# An antibody Fv against a PadR-family regulator

The starting design was an antibody Fv modelled against a PadR-family transcriptional regulator from Tissierella, with both chains resting on a surface made mostly of helices and loops.

Target sequence: MISSQLLKGVLDSCILKIVSCKETYGYLIVQELNDLGLEIQEGTVYPILLRLEKKGFLKSERRTSDIGPVRKYLSITDEGLKEIERFKDEWSILENIVDKIMDIEV

Starting design: VH: QVQLVQSGAEVKKPGASVKVSCKGSGYTFTSYKIHWVRQAPGQRLEWIGEIRPLTRSTKYNQKFKGRVTLTVDISASTAYMELSSLRSEDTAVYYCARLYVYIGERESIWGQGTLVTVSS VL: DVVMTQSPLSLPVTPGEPASISCRSSQSLVNMFGDEILNWYLQKPGQSPQLLIYGADIRASGVPDRFSGSGSGTDFTLKISRVEAEDVGVYYCMQMRHEPPTFGQGTKVEIK

The two are predicted to dock like this:
């Protein structure tokens, strides 16, 4: 189980990456996260999506067919792609530092 | 390519247990839940439960509480469903499946089914 | 448990003609995002079920465009614009919005 405190620092970028792979919507994002073992609820993901859109990293479009559901589709923006690359670099640096600290012997 | 292959048909007496295996191939076994679904003759499909191979976390349909156990052997890429205290009404075809749709894989994958017959 | 009710339960069709199958749920299948958590499956004779439609109206990979889904809330429809011989089998709706996931009774589509 990964603590919620630890996840808060990374979950936004994980969701950005998921959306960048293929246009998608909220249900599929939650399913992807849960099958990777994060056990994240809709109530956790929903405000993150709103925040990422407000920051300009995602954009949304509601689509209707004549008689089908109105579903909000999410796609990545150019700024979102840049944020993913920024996070990858940051994560690589953090991972290396944490690994070195965890390997310290007494 | 992606396949779920199940163990063969079983004939059991009431009160016995059965363990059905489900071997996944052609994909990363730990990346997807395995669901178990059964279909009694002439009846609708019925969800039994699910397991996450990576964490071994399970959920069960309350109808089967206490009688079903889902497990995995990750090194063999195999999931198992064990149903105990068998009754005649447990006679059904049992399927393992990847039921959920994922961003990169917009399809479901089902095993071929395993007939379990419970008769005295 | 959420009850899924299909109609008709038996649907004889002539090849080339349309078919329509109804599915009603006892509870709303919408989530907090506004998505409809309703799937359609086809079980062809002697085969395992296969996914046709997810999210009420999205075709699964490799599914021909003669299959379409519609509806929202508690009322959903699967349509086949022109039935082909390979489309015979039993069609099931399934909800995954509420635990446990539940299936409809099935609709048997067969050639007249």
């Amino acid at each position: 189980m990964i603590s919620s405190q630890l996840l808060k620092g990374v979950l936004d970028s994980c969701i950005l990456k998921i959306v960048s792979c293929k246009e998608t919507y909220g249900y599929l994002i939650v399913q992807e996260l849960n099958d990777l073992g994060l056990e994240i609820q809709e109530g956790t993901v929903y405000p993150i999506l709103l925040r990422l859109e407000k920051k300009g990293f995602l954009k949304s479009e509601r689509r209707t067919s004549d008689i089908g559901p109105v579903r909000k589709y999410l796609s990545i923006t150019d700024e979102g792609l840049k944020e993913i690359e920024r996070f990858k670099d940051e994560w690589s640096i953090l991972e290396n530092i944490v690994d070195k600290i965890m390997d310290i012997e007494v | 390519q992606v396949q779920l292959v199940q163990s063969g048909a079983e004939v059991k007496k009431p009160g016995a247990s059965v363990k059905v295996s489900c071997k996944g191939s052609g994909y990363t076994f730990t990346s997807y839940k395995i669901h178990w679904v059964r279909q009694a003759p002439g009846q609708r499909l019925e969800w039994i439960g699910e397991i996450r191979p990576l964490t071994r976390s399970t959920k069960y349909n309350q109808k089967f509480k206490g009688r079903v156990t889902l497990t995995v052997d990750i090194s063999a890429s195999t999931a198992y469903m064990e149903l105990s205290s068998l009754r005649s009404e447990d006679t059904a075809v049992y399927y393992c499946a990847r039921l959920y749709v994922y961003i990169g894989e917009r399809e479901s994958i089902w095993g071929q089914g395993t007939l379990v017959t419970v008769s005295s | 448990d959420v009850v899924m009710t299909q109609s008709p339960l038996s649907l004889p069709v002539t090849p080339g003609e349309p078919a329509s199958i109804s599915c009603r749920s006892s509870q709303s299948l919408v989530n907090m995002f506004g998505d409809e958590i309703l799937n359609w499956y086809l079980q062809k004779p002697g085969q395992s079920p296969q996914l046709l439609i997810y999210g009420a109206d999205i075709r699964a990979s490799g599914v021909p465009d003669r299959f379409s889904g519609s509806g929202s809330g508690t009322d959903f429809t699967l349509k086949i614009s022109r039935v082909e011989a390979e489309d015979v089998g039993v069609y099931y709706c399934m909800q995954m919005r509420h635990e446990p996931p539940t299936f409809g009774q099935g609709t048997k589509v067969e050639i007249k």

Every structure here was predicted and every outcome came from scoring a modelled interface, with nothing confirmed by experiment. Binder residues carry H: or L: for the heavy or light chain, and target residues have no prefix. Numbering is sequential along each chain.

The heavy chain set H:I103 among I18, K22, T24, L28, I29 and E32, while H:K33 and H:Y102 met D35 and H:R52 paired with E39. The light chain placed L:F33 in a largely nonpolar patch that included V30, V45, Y46 and L49. Its other contacts centred on Y25, Y27, E42, P69 and R71.

## CDR-L1 around Y27 and E42

L:I37Y ranked far lower than the starting design, which remained the incumbent, the best design so far. The isoleucine had rested against Y27. A tyrosine may have been too bulky there, but the variant gave no reliable pose in which to check.

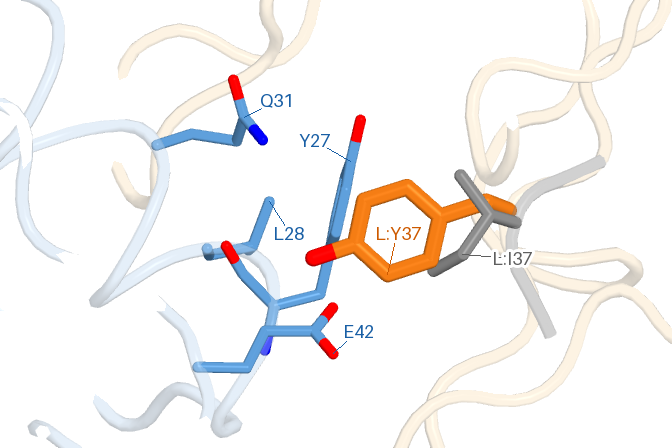
L:I37Y is overlaid on the earlier pose, with the old side chain gray, the new one orange, and target residues Y27, L28, Q31 and E42 blue. Throughout, dashed lines are the polar contacts of just the one model drawn; the text follows the consensus of the predictions, so the two can differ.

The double mutation H:K33G/L:F33H was strongly disfavored by the calculation. H:K33, in CDR-H1, had touched D35, and L:F33 had nestled among G26, V30, E42, V45, Y46 and L49. Glycine removes a side chain, and histidine brings polarity to a greasy patch. Either could have done the harm, and the new contacts were uncertain.

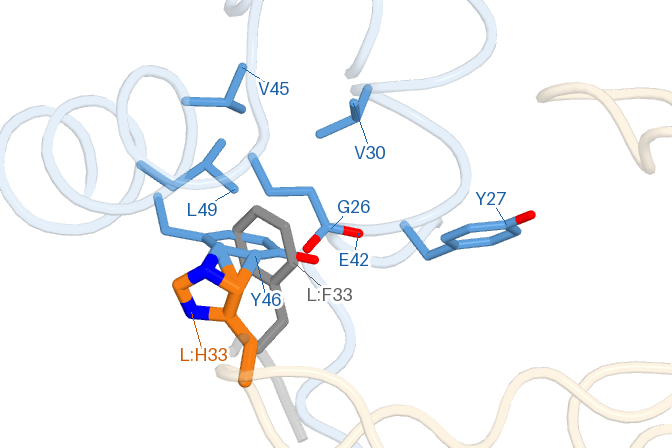
L:F33H is shown with target residues G26, Y27, V30, E42, V45, Y46 and L49.

L:N31R underperformed by a wide margin in silico. The asparagine had lain against E42 and hydrogen-bonded to it. Arginine might seem a natural partner for glutamate, yet the complex could not be placed with confidence, which suggested that fit mattered more than charge.

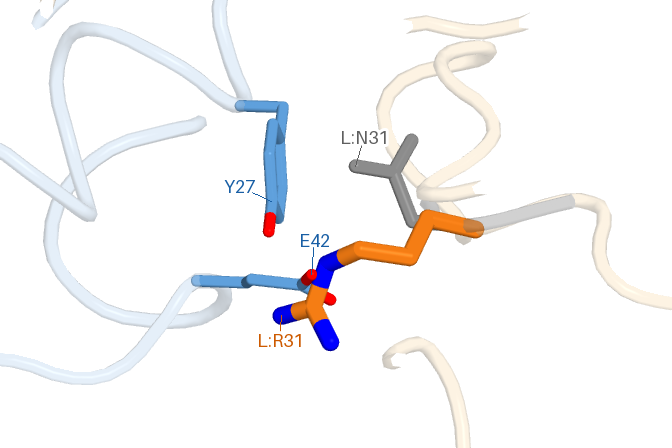
L:N31R is superimposed on the earlier pose beside target residues Y27 and E42.

L:N31Y, at the same position, was far inferior by the score. No dependable pose showed what became of the bond to E42. Arginine and tyrosine differ chemically but are both much larger than asparagine, so crowding was a plausible shared cause.

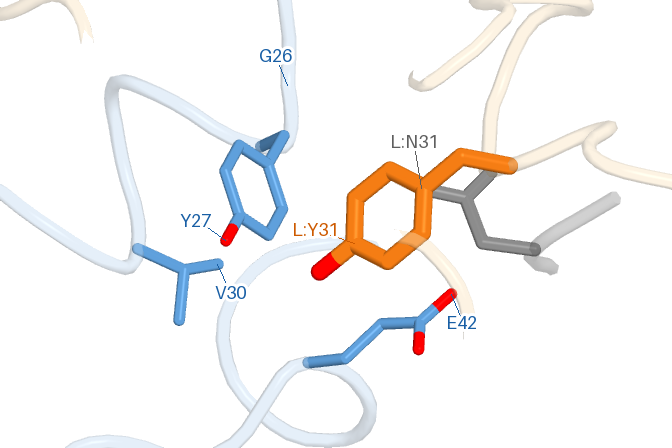
L:N31Y appears with target residues G26, Y27, V30 and E42.

## Packing and hydrogen bonds in CDR-L2, CDR-H3 and CDR-L1

L:I58Q ranked far below the incumbent. This CDR-L2 isoleucine had leaned on Y25 and the strand residue R71. An aromatic ring and the hydrocarbon stem of an arginine both offer nonpolar surface, which glutamine probably suited less well, though its placement was unresolved.

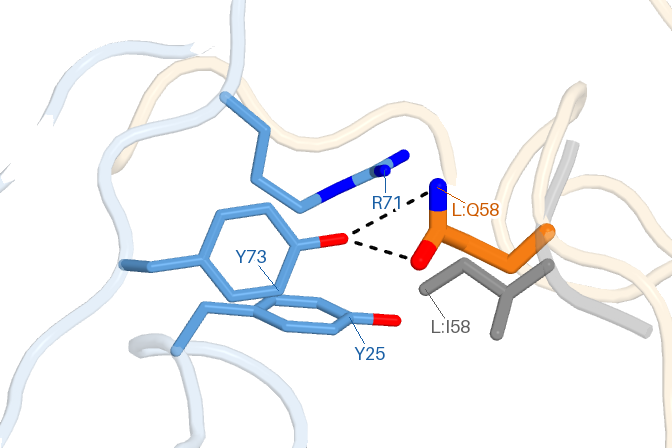
L:I58Q is drawn with target residues Y25, R71 and Y73.

In CDR-H3, H:I103Y ranked lower than the incumbent. The isoleucine had fitted into a site lined partly by I18, L28 and I29, and the variant yielded no trustworthy pose. A long, flat ring may have matched that site poorly compared with a compact, branched side chain.

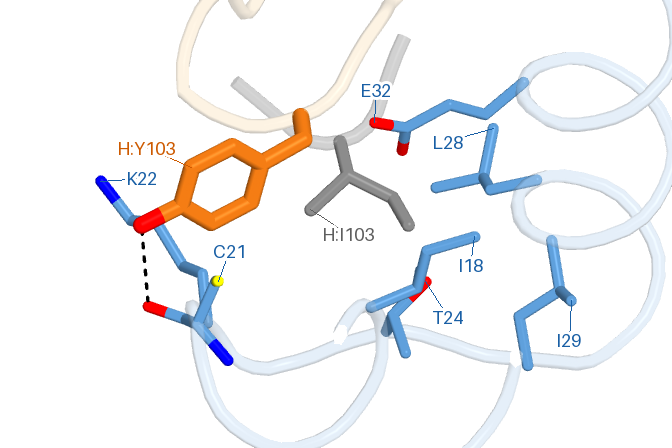
H:I103Y is shown among target residues I18, C21, K22, T24, L28, I29 and E32.

The calculation heavily disfavored H:Y102T/L:D35Q. H:Y102 had contacted Q31 and hydrogen-bonded to the target's D35. The binder's own L:D35 had sat against Y25 and Y27, bonding to the backbone of Y27. Threonine shortened one side chain and glutamine lengthened the other, so either bond could have suffered, but the uncertain structure left the blame unassigned.

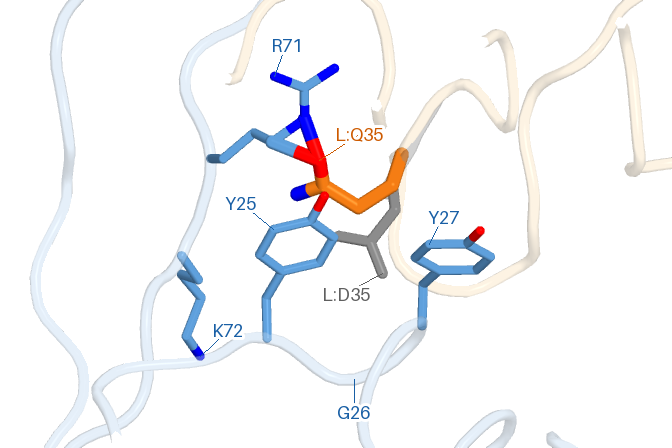
L:D35Q appears with target residues Y25, G26, Y27, R71 and K72.

H:T30V/L:I58Y also ranked far lower. H:T30 had only grazed D35, whereas L:I58 had packed against Y25 and R71. That made the bulky tyrosine the likelier cause, although the mutations came together and no clear pose emerged.

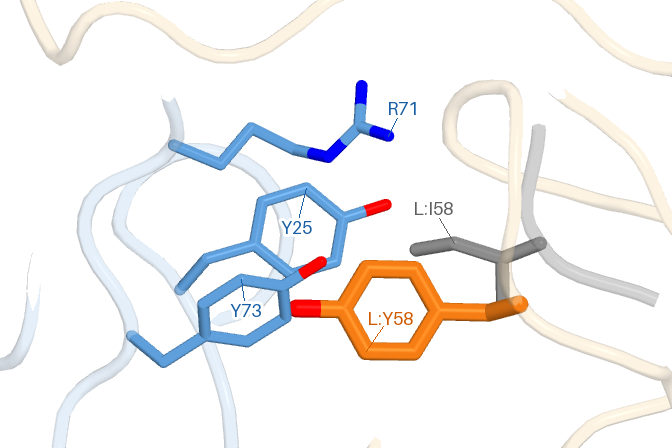
L:I58Y is drawn beside target residues Y25, R71 and Y73.

## CDR-H1 and CDR-L1 along the G26–L36 helix

H:K33R ranked about level with the incumbent. Like the lysine, the arginine touched D35 and bonded to it through the binder's backbone. It added a salt bridge to D35 and a hydrogen bond to Q31, and the contacts did not explain why these brought no gain. The lysine stayed.

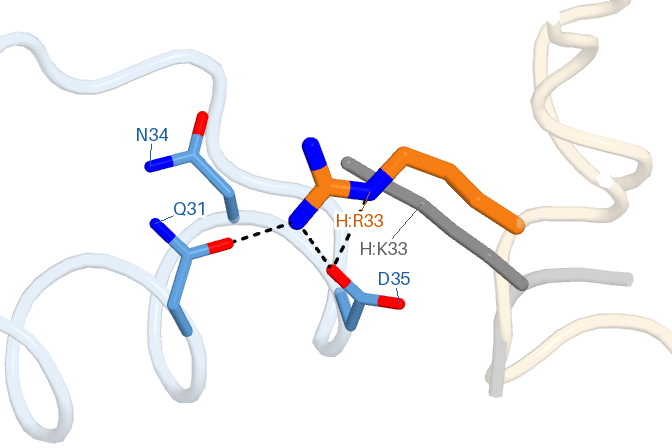
H:K33R is shown with target residues Q31, N34 and D35.

H:S31Y left the ranking essentially unchanged. The serine had scarcely reached D35, while the tyrosine lay against L36. This apparently peripheral position accepted a ring without benefiting from it, and the mutation was not kept.

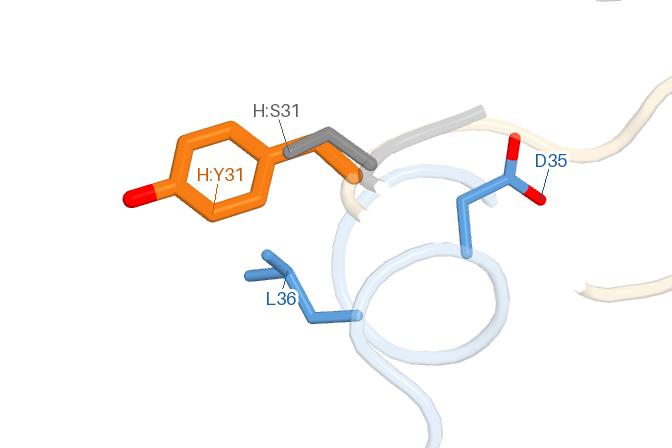
H:S31Y appears beside target residues D35 and L36.

L:D35S greatly underperformed the incumbent in silico. The aspartate's contacts with Y25 and Y27 gave way to an uncertain pose. Y27 lies near the start of a helix, where exposed backbone NH groups suit a carboxylate, and serine plausibly lacked the reach and charge to substitute.

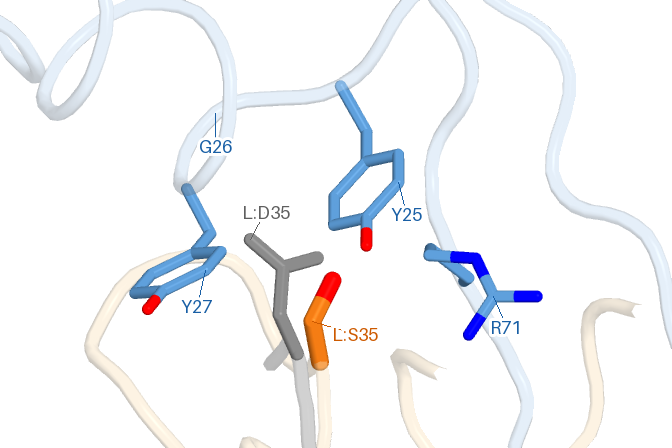
L:D35S is laid over the earlier pose with target residues Y25, G26, Y27 and R71.

## CDR-H3 and CDR-L3

H:Y102R ranked far higher and became the new incumbent. Where the tyrosine had touched Q31 and hydrogen-bonded to D35, the arginine formed salt bridges with E32 and D35. These acids lie about one helical turn apart, so a long, positive side chain able to span them probably explained the gain.

The surrounding interface shifted too. H:K33 gained contact with N34, and L:D57 met G68 and hydrogen-bonded to S65. Meanwhile H:V101 left L28, and the backbone bonds from H:K33 to D35 and from L:G71 to I67 disappeared.

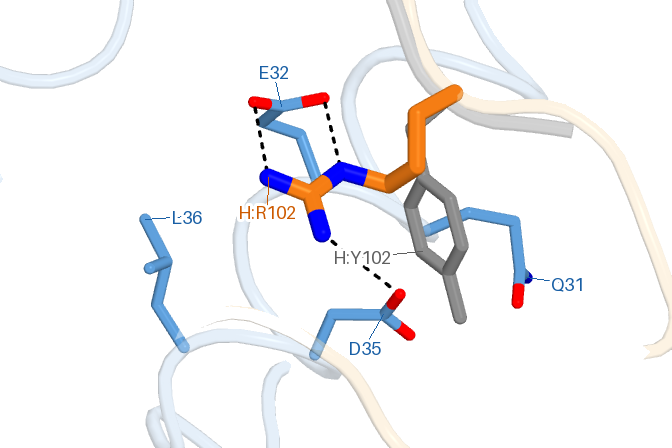
H:Y102R is shown with target residues Q31, E32, D35 and L36.

H:I103Y, now made alongside H:R102, was far inferior by the score. In this incumbent the isoleucine had contacted T24, L28, I29 and E32, but the tyrosine reached only K22. H:K33 also lost its packing against N34 and D35 and a salt bridge to D35. The ring seemed unable to occupy the isoleucine's site, consistent with its earlier result.

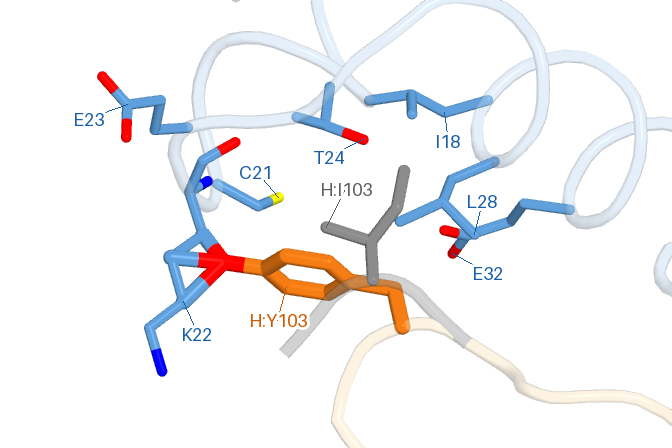
H:I103Y is drawn with target residues I18, C21, K22, E23, T24, L28 and E32.

H:G104L/L:M96E outperformed the incumbent in silico, and both mutations were carried forward. H:G104 had hardly met K22, and the leucine packed against it. In CDR-L3, L:M96 had only brushed Y27, whereas the glutamate rested on it and formed a hydrogen bond. Either added nonpolar contact or an acceptor for the tyrosine hydroxyl could have helped, and no variant separated them. Elsewhere, H:K33 regained its backbone bond to D35 but left N34, H:V101 returned to L28, and H:I103 lost touch with I29.

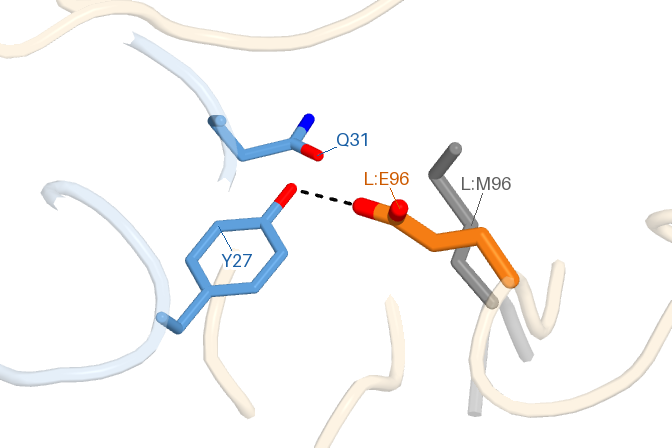
L:M96E appears with target residues Y27 and Q31.

## CDR-H2 near the G37 loop

H:R52Q was favored by the calculation and replaced the incumbent. The arginine had contacted N34, G37 and E39, with a hydrogen bond to the N34 backbone and a salt bridge to E39. The glutamine still touched G37 but bonded to the backbone of D35 and L36. A helix end exposes carbonyl groups, which the shorter amide may have met more comfortably. The gain came despite the loss of the E39 salt bridge, the bridge from H:K33 to D35, and the contact between H:V101 and L28.

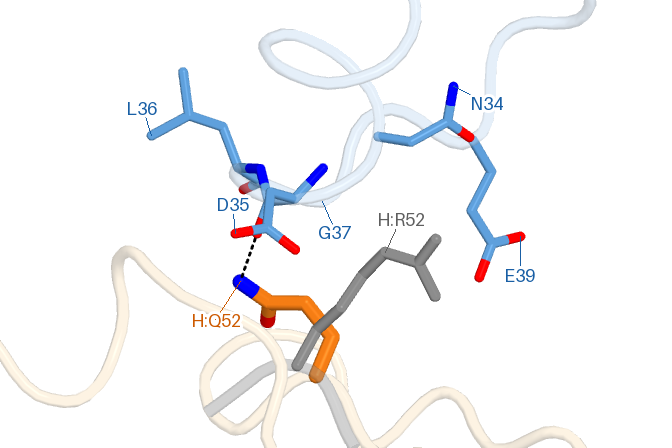
H:R52Q is shown with target residues N34, D35, L36, G37 and E39.

## The whole interface

The best design overall carried H:R52Q/H:Y102R/H:G104L/L:M96E. It ranked far higher than the start, and its interface was predicted with confidence.

Final design: VH: QVQLVQSGAEVKKPGASVKVSCKGSGYTFTSYKIHWVRQAPGQRLEWIGEIQPLTRSTKYNQKFKGRVTLTVDISASTAYMELSSLRSEDTAVYYCARLYVRILERESIWGQGTLVTVSS VL: DVVMTQSPLSLPVTPGEPASISCRSSQSLVNMFGDEILNWYLQKPGQSPQLLIYGADIRASGVPDRFSGSGSGTDFTLKISRVEAEDVGVYYCMQERHEPPTFGQGTKVEIK

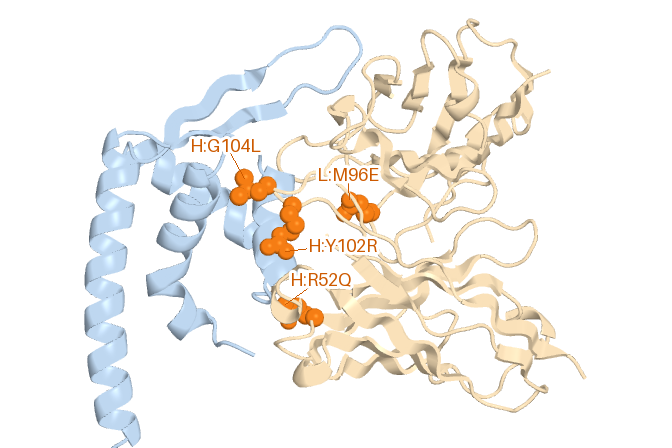
The whole final complex is shown with the target pale blue, the binder pale orange, and the side chains that differ from the start as orange spheres.

On the heavy chain, the predictions favored an arginine at H:102 spanning E32 and D35, a compact nonpolar isoleucine at H:103, and a glutamine at H:52 bonding to the end of the helix. Leucine at H:104 against K22 and glutamate at L:96 against Y27 were favored as a pair.

On the light chain, they favored keeping the small asparagine at L:31, the aspartate at L:35 on the Y27 backbone, and the isoleucines at L:37 and L:58 against Y27 and Y25. L:F33 held its nonpolar patch in the final model, though it was never varied alone.

The predictions argued against tyrosine at any of these isoleucine positions, bulk at L:31, serine at L:35 and a polar amide at L:58. Extra contacts from H:31 or H:33 made little difference, so this target appeared to reward matched shape and well-placed charge more than added contact alone.